The target is a FeoA family protein from Wielerella bovis.

Target sequence: MNAIQLDALPKGMIATITEIITNPHFGEHDDSVSQRLVALGFGQGQTVEVVARGILGTGPYAVRLGNQSQFFLRHAEARKIMCIPSQAA

Starting binder: PSPEEQALLEKQKKEIVKTFKEELKKLKEKYPGLSQKELDKLYERFKKDVKKAKNRDELLQAMVEAMARLKKIFPGVNIEDAFEILQAMGPVLQ

Modelled complex:
């Protein structure tokens, strides 16, 4: 199954994070954004779920990591997180 | 849910609504040209959505929806300022 960006993950679907990718949106700050996401727990192998999202498809997102911690993410941050959905649907 | 869980949820709702109102006041101070009438409508819609929330996830949905509405109604507000409002409400749920 191909990895998708977190902003494309349907609400309520569990996925496993595969990597954090660059996003030109952040320019010179991209590395620091990636390091912050990893420090929060958005690392390879961690499970993630989108719990809430704005209706316009441009964020923001409320996400749950490892069935415990909840975070708000901007659209541009969500697009940096690659994941593989756990469910075949 | 237990009576204790319901009481906690209702306490969190009150704190979140209060925080959102305070953050909208700060936003108006930073952006004096924002319509107070539209800010009041945004606040009243948020209050209604929060009142209807049955659990934490529905409360989170109300919070992110309010932010999405804010950006749509006030496209001139910097996205970082709008996101800060959402972040201010998050600790209430911790």
């Amino acid at each position: 199954m191909n990895a998708i960006q977190l902003d494309a993950l349907p609400k309520g679907m569990i996925a496993t994070i595969t990597e954090i990718i660059t996003n030109p949106h952040f320019g010179e700050h991209d590395d620091s954004v990636s390091q912050r996401l990893v420090a929060l727990g958005f690392g390879q192998g961690q499970t993630v779920e989108v719990v809430a999202r704005g209706i316009l498809g441009t964020g923001p997102y409320a996400v749950r990591l490892g069935n415990q911690s909840q975070f708000f993410l901007r659209h541009a941050e969500a697009r940096k997180i690659m994941c593989i959905p756990s469910q075949a649907a | 849910p237990s009576p204790e869980e319901q009481a906690l949820l209702e306490k969190q709702k009150k704190e979140i609504v209060k925080t959102f109102k305070e953050e909208l006041k700060k936003l108006k101070e930073k952006y004096p040209g924002l319509s107070q009438k539209e800010l009041d409508k945004l606040y009243e819609r948020f209050k209604k959505d929060v009142k209807k929330a049955k659990n934490r996830d529905e409360l989170l949905q109300a919070m992110v929806e309010a932010m999405a509405r804010l950006k749509k109604i006030f496209p001139g507000v910097n996205i970082e300022d709008a996101f800060e409002i959402l972040q201010a409400m998050g600790p209430v749920l911790q």

Every structure and every statement about binding here is a computer prediction, and none has been checked by experiment.

## Trial 1

We begin with F83→Y in the binder's fourth helix, where the phenylalanine rests against target residues P60, F72, L73 and R74. The variant is predicted to bind more weakly, so we keep the starting design. Tyrosine makes a hydrogen bond to the backbone of target F72 but loses touch with P60. That bond may not repay the cost of fitting a polar hydroxyl into a largely nonpolar site.

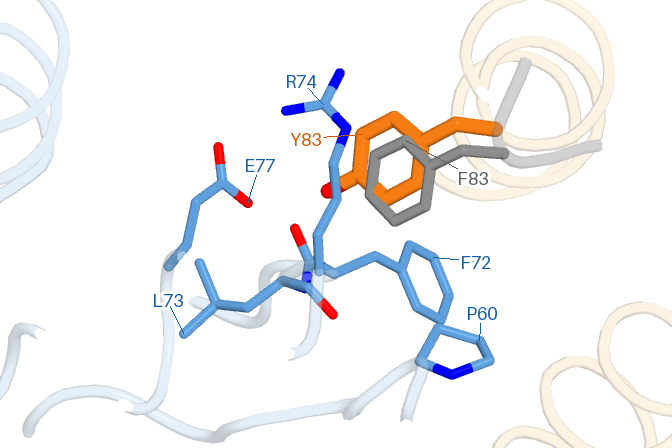
F83→Y beside target P60, F72, L73 and R74, with the old side chain in gray, the new one in orange and target residues in blue. These views use one predicted model apiece and draw its polar contacts as dashes; the description keeps to bonds found in a majority of the models.

## Trial 2

L86→S + Q87→F changes two neighbors on the same helix. The leucine lies against target P60 and F72, while the glutamine only grazes F72. Predicted binding is far weaker, and we discard the pair. The binder no longer has a reliable position on the target. Losing the leucine's hydrophobic contact is a plausible cause, though the new phenylalanine could also be responsible.

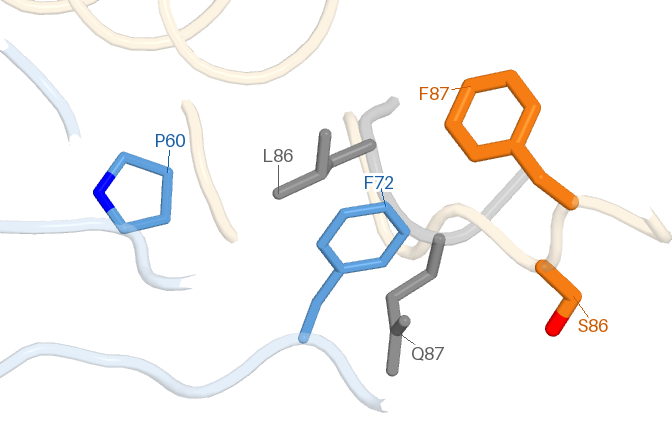
L86→S + Q87→F, overlaid on the earlier design's pose near target P60 and F72.

## Trial 3

Next is I79→E, also in helix 4, at an isoleucine with no lasting contact with the target. This design is predicted to bind more tightly and becomes the running best. The glutamate lies against target R74. No salt bridge appears, but a negative charge probably suits the surroundings of that arginine.

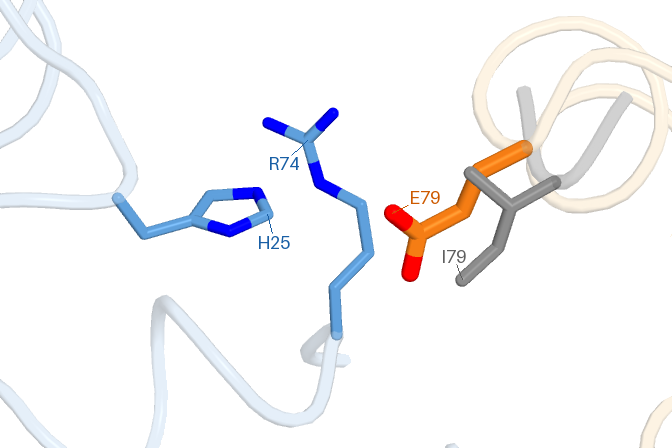
I79→E with target H25 and R74.

## Trial 4

F83→L replaces the ring that, in the running best, touches target F72, L73 and R74. The prediction is for much weaker binding, so phenylalanine stays. Leucine reaches F72 and R74 but misses L73. Being hydrophobic seems insufficient here, and the site probably needs the breadth of a flat ring.

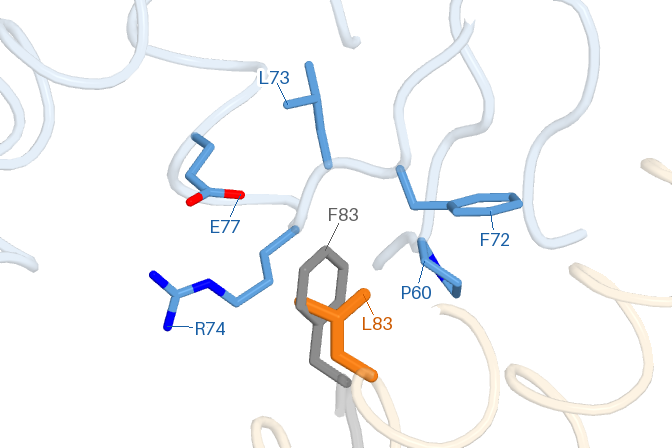
F83→L among target P60, F72, L73 and R74.

## Trial 5

We move to the binder's third helix for L60→N. This leucine sits on A62 and F72, both in target strands. The mutant is predicted to bind more weakly and is set aside. Asparagine keeps both contacts and adds a hydrogen bond to target Q70, while binder E65 gains one to the backbone of target I55. The likely trouble is that an amide covers a nonpolar surface less favorably than leucine does.

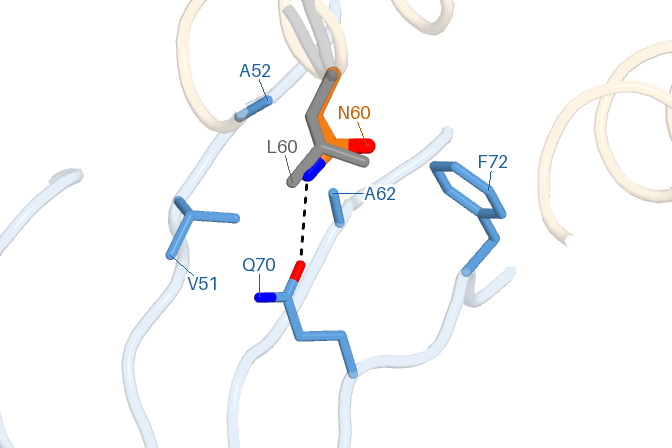
L60→N near target A62, Q70 and F72.

## Trial 6

One residue along comes Q61→H. The glutamine touches target A52 and makes hydrogen bonds to K11 and the backbone of R53. Weaker binding is predicted, and the running best stands. Histidine retains only the A52 contact, presumably because its rigid ring cannot reach the two partners that the flexible amide does.

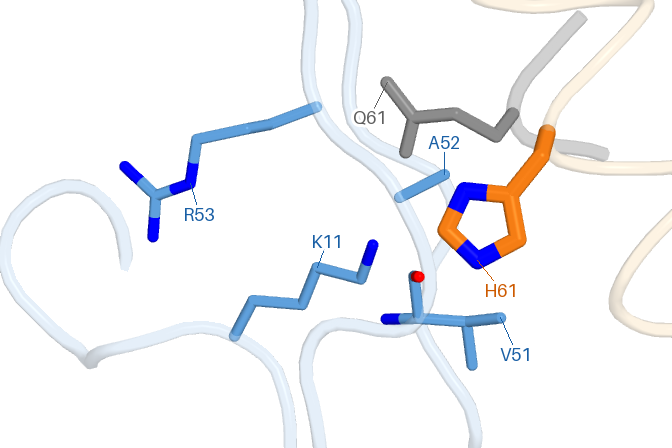
Q61→H with target K11, A52 and R53.

## Trial 7

L60→M + K71→Y + F83→Y spans both helices. On the target, the leucine contacts A62 and F72, the lysine brushes T58, and the phenylalanine meets F72, L73 and R74. Together they are predicted to bind far more weakly, and none is kept.

Methionine touches target V51, A62 and Q70 but leaves F72. Binder Y71 only skims target G59 and P60, while Y83 preserves the old ring's contacts. Elsewhere, binder E79 gains a hydrogen bond to the backbone of target H75, and binder K72 loses target L56. F83→Y was unfavorable alone, and reduced coverage of target F72 may add to the damage.

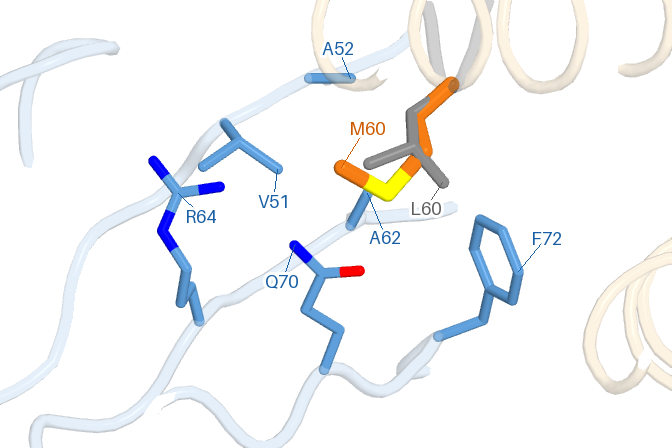
L60→M, one of this trial's mutations, with target V51, A62, Q70 and F72.

## Trial 8

L60→E + L86→K puts charges in place of two leucines, which both touch target F72 and also meet A62 and P60, respectively. Binding is predicted to be much weaker, so both leucines remain. The complex has no dependable arrangement. Burying charges against a hydrophobic patch is probably costly, although we cannot divide the blame between them.

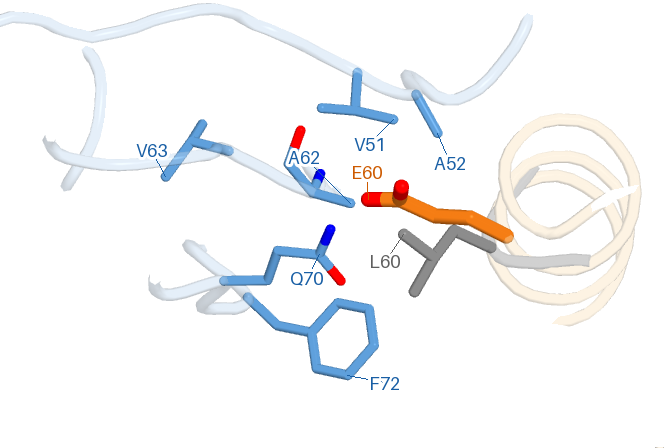
L60→E, with the variant superimposed on the earlier pose near target A62 and F72.

## Trial 9

Now consider D57→W + K71→S + Q87→I. The aspartate, in helix 3, touches target V51 and forms a salt bridge with R64. The lysine and glutamine lightly touch target T58 and F72, respectively. Predicted binding weakens sharply, and we drop all three.

Tryptophan lies against target V51, R64 and Q70, serine makes no stable contact, and isoleucine settles on F72. The lost salt bridge is a reasonable suspect, but no trial tests it alone.

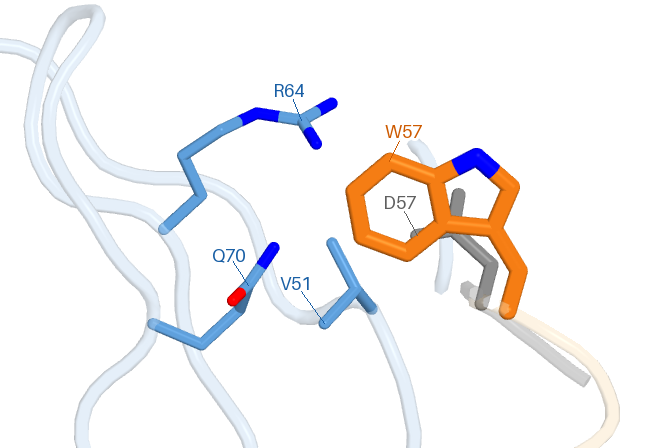
D57→W beside target V51, R64 and Q70.

## Trial 10

In A68→S + Q87→E, the helix 3 alanine just reaches a target loop at G54, L56, G59 and P60, and the glutamine grazes target F72. The pair is predicted to bind more tightly, giving us a new running best.

Serine nestles against target G54 and I55 and makes hydrogen bonds to the backbone of I55 and G59. The new glutamate still only grazes F72, and binder E79 loses its contact with target R74. A small hydroxyl satisfying exposed loop backbone is an attractive explanation, though the added charge may contribute too.

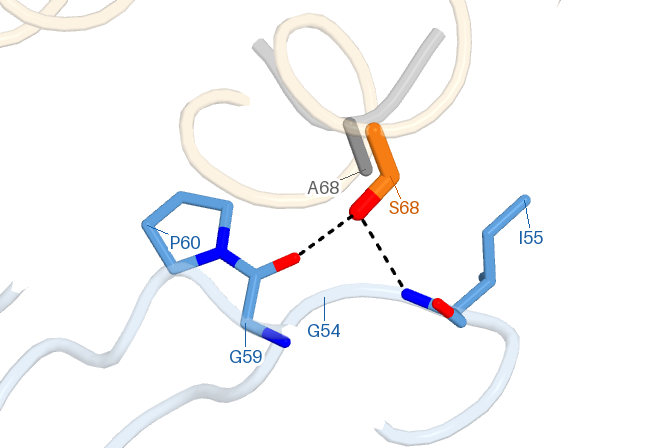
A68→S against target G54, I55, G59 and P60.

## Trial 11

E23→M + S68→N + E87→Q alters a helix 1 glutamate with no regular target contact, the serine bonded to the loop, and the glutamate skimming target F72. This variant is predicted to bind more weakly and goes no further.

Methionine stays off the target, and the new glutamine brushes target R74. Asparagine keeps the contacts with target G54 and I55, including the I55 bond, but loses the bond to G59. Binder Q61 also loses its bond to target R53, while binder L60 reaches target Q70 and binder K71 bonds to target T58. The larger amide may fit the loop less neatly than serine.

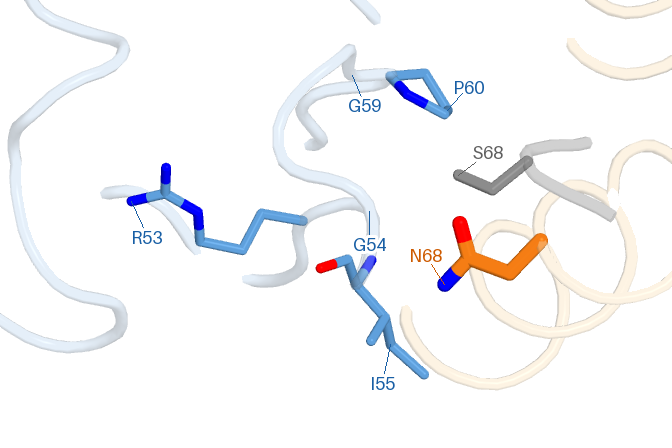
S68→N with target R53, G54, I55 and G59.

## Trial 12

Here we have K71→Y + K72→E + L86→D. In the running best, the first lysine bonds to the backbone of target T58, the second brushes L56, and the leucine covers P60 and F72. The prediction is far weaker binding, and the set is rejected. No trustworthy binding position emerges. As in trials 2 and 8, a polar residue at binder position 86 accompanies the collapse, which suggests a need for hydrophobic contact there without isolating it.

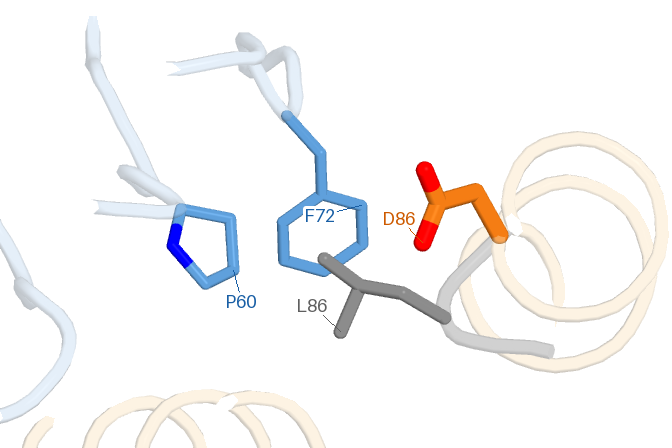
L86→D, with the variant placed on the earlier pose beside target P60 and F72.

## Trial 13

M67→I + E80→D + E84→D makes three conservative swaps. The helix 3 methionine touches target P60. In helix 4, E80 forms a salt bridge with target R74, and E84 has no persistent partner on the target. Tighter binding is predicted, so all three enter the running best.

Isoleucine still touches P60, D80 keeps the salt bridge, and D84 stays clear of the target. The contacts do not explain the gain, though shorter side chains may lose less freedom on binding.

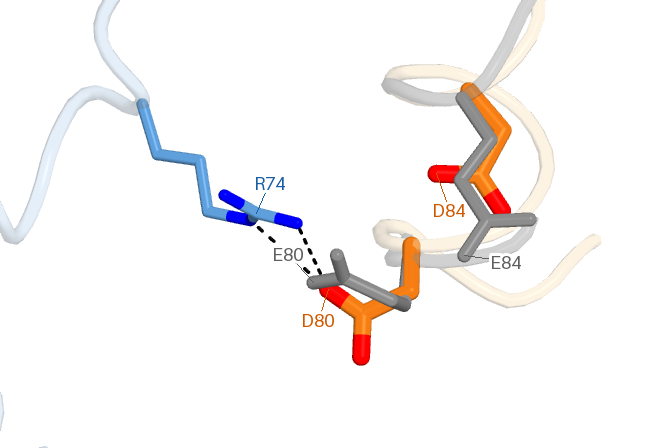
E80→D + E84→D with target R74.

## Trial 14

I67→V + K72→L + L86→F changes an isoleucine on target P60, a lysine on target L56, and a leucine on target P60 and F72. The combination is predicted to bind more weakly, and we leave it behind.

Each position keeps its partners, with the new leucine adding target I55 and the phenylalanine adding target Y61. Binder R56 gains a hydrogen bond to target Q70, but binder V64 loses target F72. Perhaps the bulkier ring disturbs the central packing, although any of the three mutations could matter.

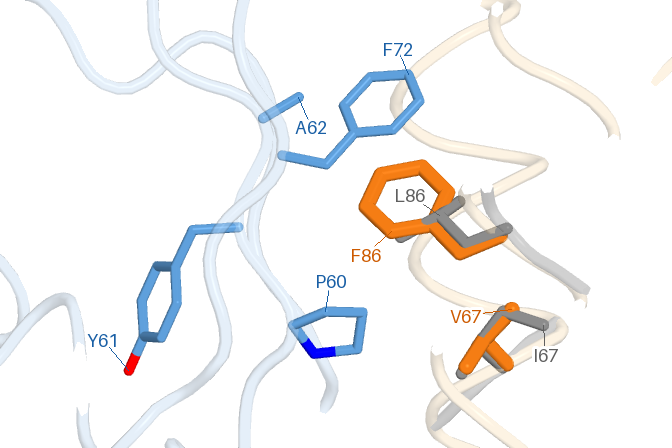
L86→F + I67→V near target P60, Y61 and F72.

## Trial 15

We return to F83→L in the current running best, where the ring contacts target P60, F72, L73 and R74. Predicted binding is weaker, so the ring is retained. Leucine now touches only R74, and a new hydrogen bond from binder R56 to target Q70 evidently does not compensate. As in trial 4, leucine seems too small for the site.

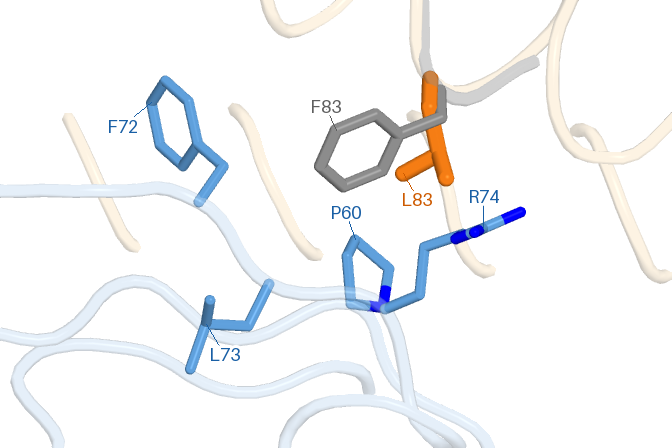
F83→L with target P60, F72, L73 and R74.

## Trial 16

S68→H + K71→H replaces two residues bonded to the target's loop backbone, serine at I55 and G59 and lysine at T58. This design is predicted to bind more weakly, leaving the running best unchanged.

Binder H68 touches only target G54, and H71 makes no lasting contact. Binder E65 gains a bond to the backbone of target I55, while binder K72 loses target L56. The rings probably cannot reproduce the hydrogen-bond geometry of the side chains they replace.

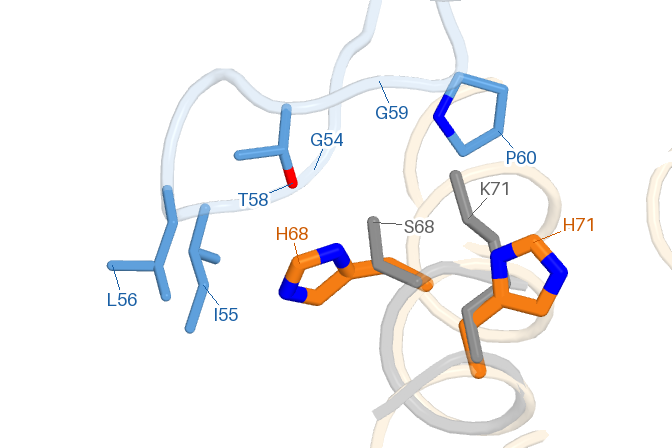
S68→H + K71→H along the target loop from G54 to P60.

## What this target wants

The best design overall comes from trial 13 and carries M67→I + A68→S + I79→E + E80→D + E84→D + Q87→E. It is predicted to bind far more tightly than the starting binder, with a confidently modelled interface.

Final binder: PSPEEQALLEKQKKEIVKTFKEELKKLKEKYPGLSQKELDKLYERFKKDVKKAKNRDELLQAMVEAISRLKKIFPGVNEDDAFDILEAMGPVLQ

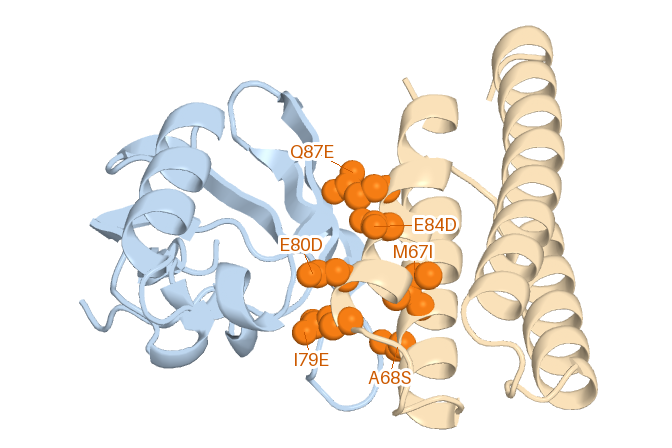
The final complex, with the target in pale blue, the binder in pale orange and side chains that differ from the start as orange spheres.

The predictions favor a hydrophobic center over target P60 and F72, supplied by binder L60, M63, V64, I67, F83 and L86. Position 83 does best with phenylalanine, ahead of both leucine and tyrosine. Leucine is preferred at 60 and 86, although 86 was only changed alongside other positions.

Around that center, they favor well-placed polar groups on the binder: glutamine at 61 for target K11 and the R53 backbone, a small serine at 68 for the I55 and G59 backbone, and lysine at 71 for the T58 backbone. Acidic residues suit the target's arginines, with binder D57 paired to R64, D80 paired to R74, and glutamate preferred to isoleucine at 79.

The predictions argue against polar or charged residues at binder positions 60 and 86, larger side chains at 68, and giving up central packing for an extra hydrogen bond.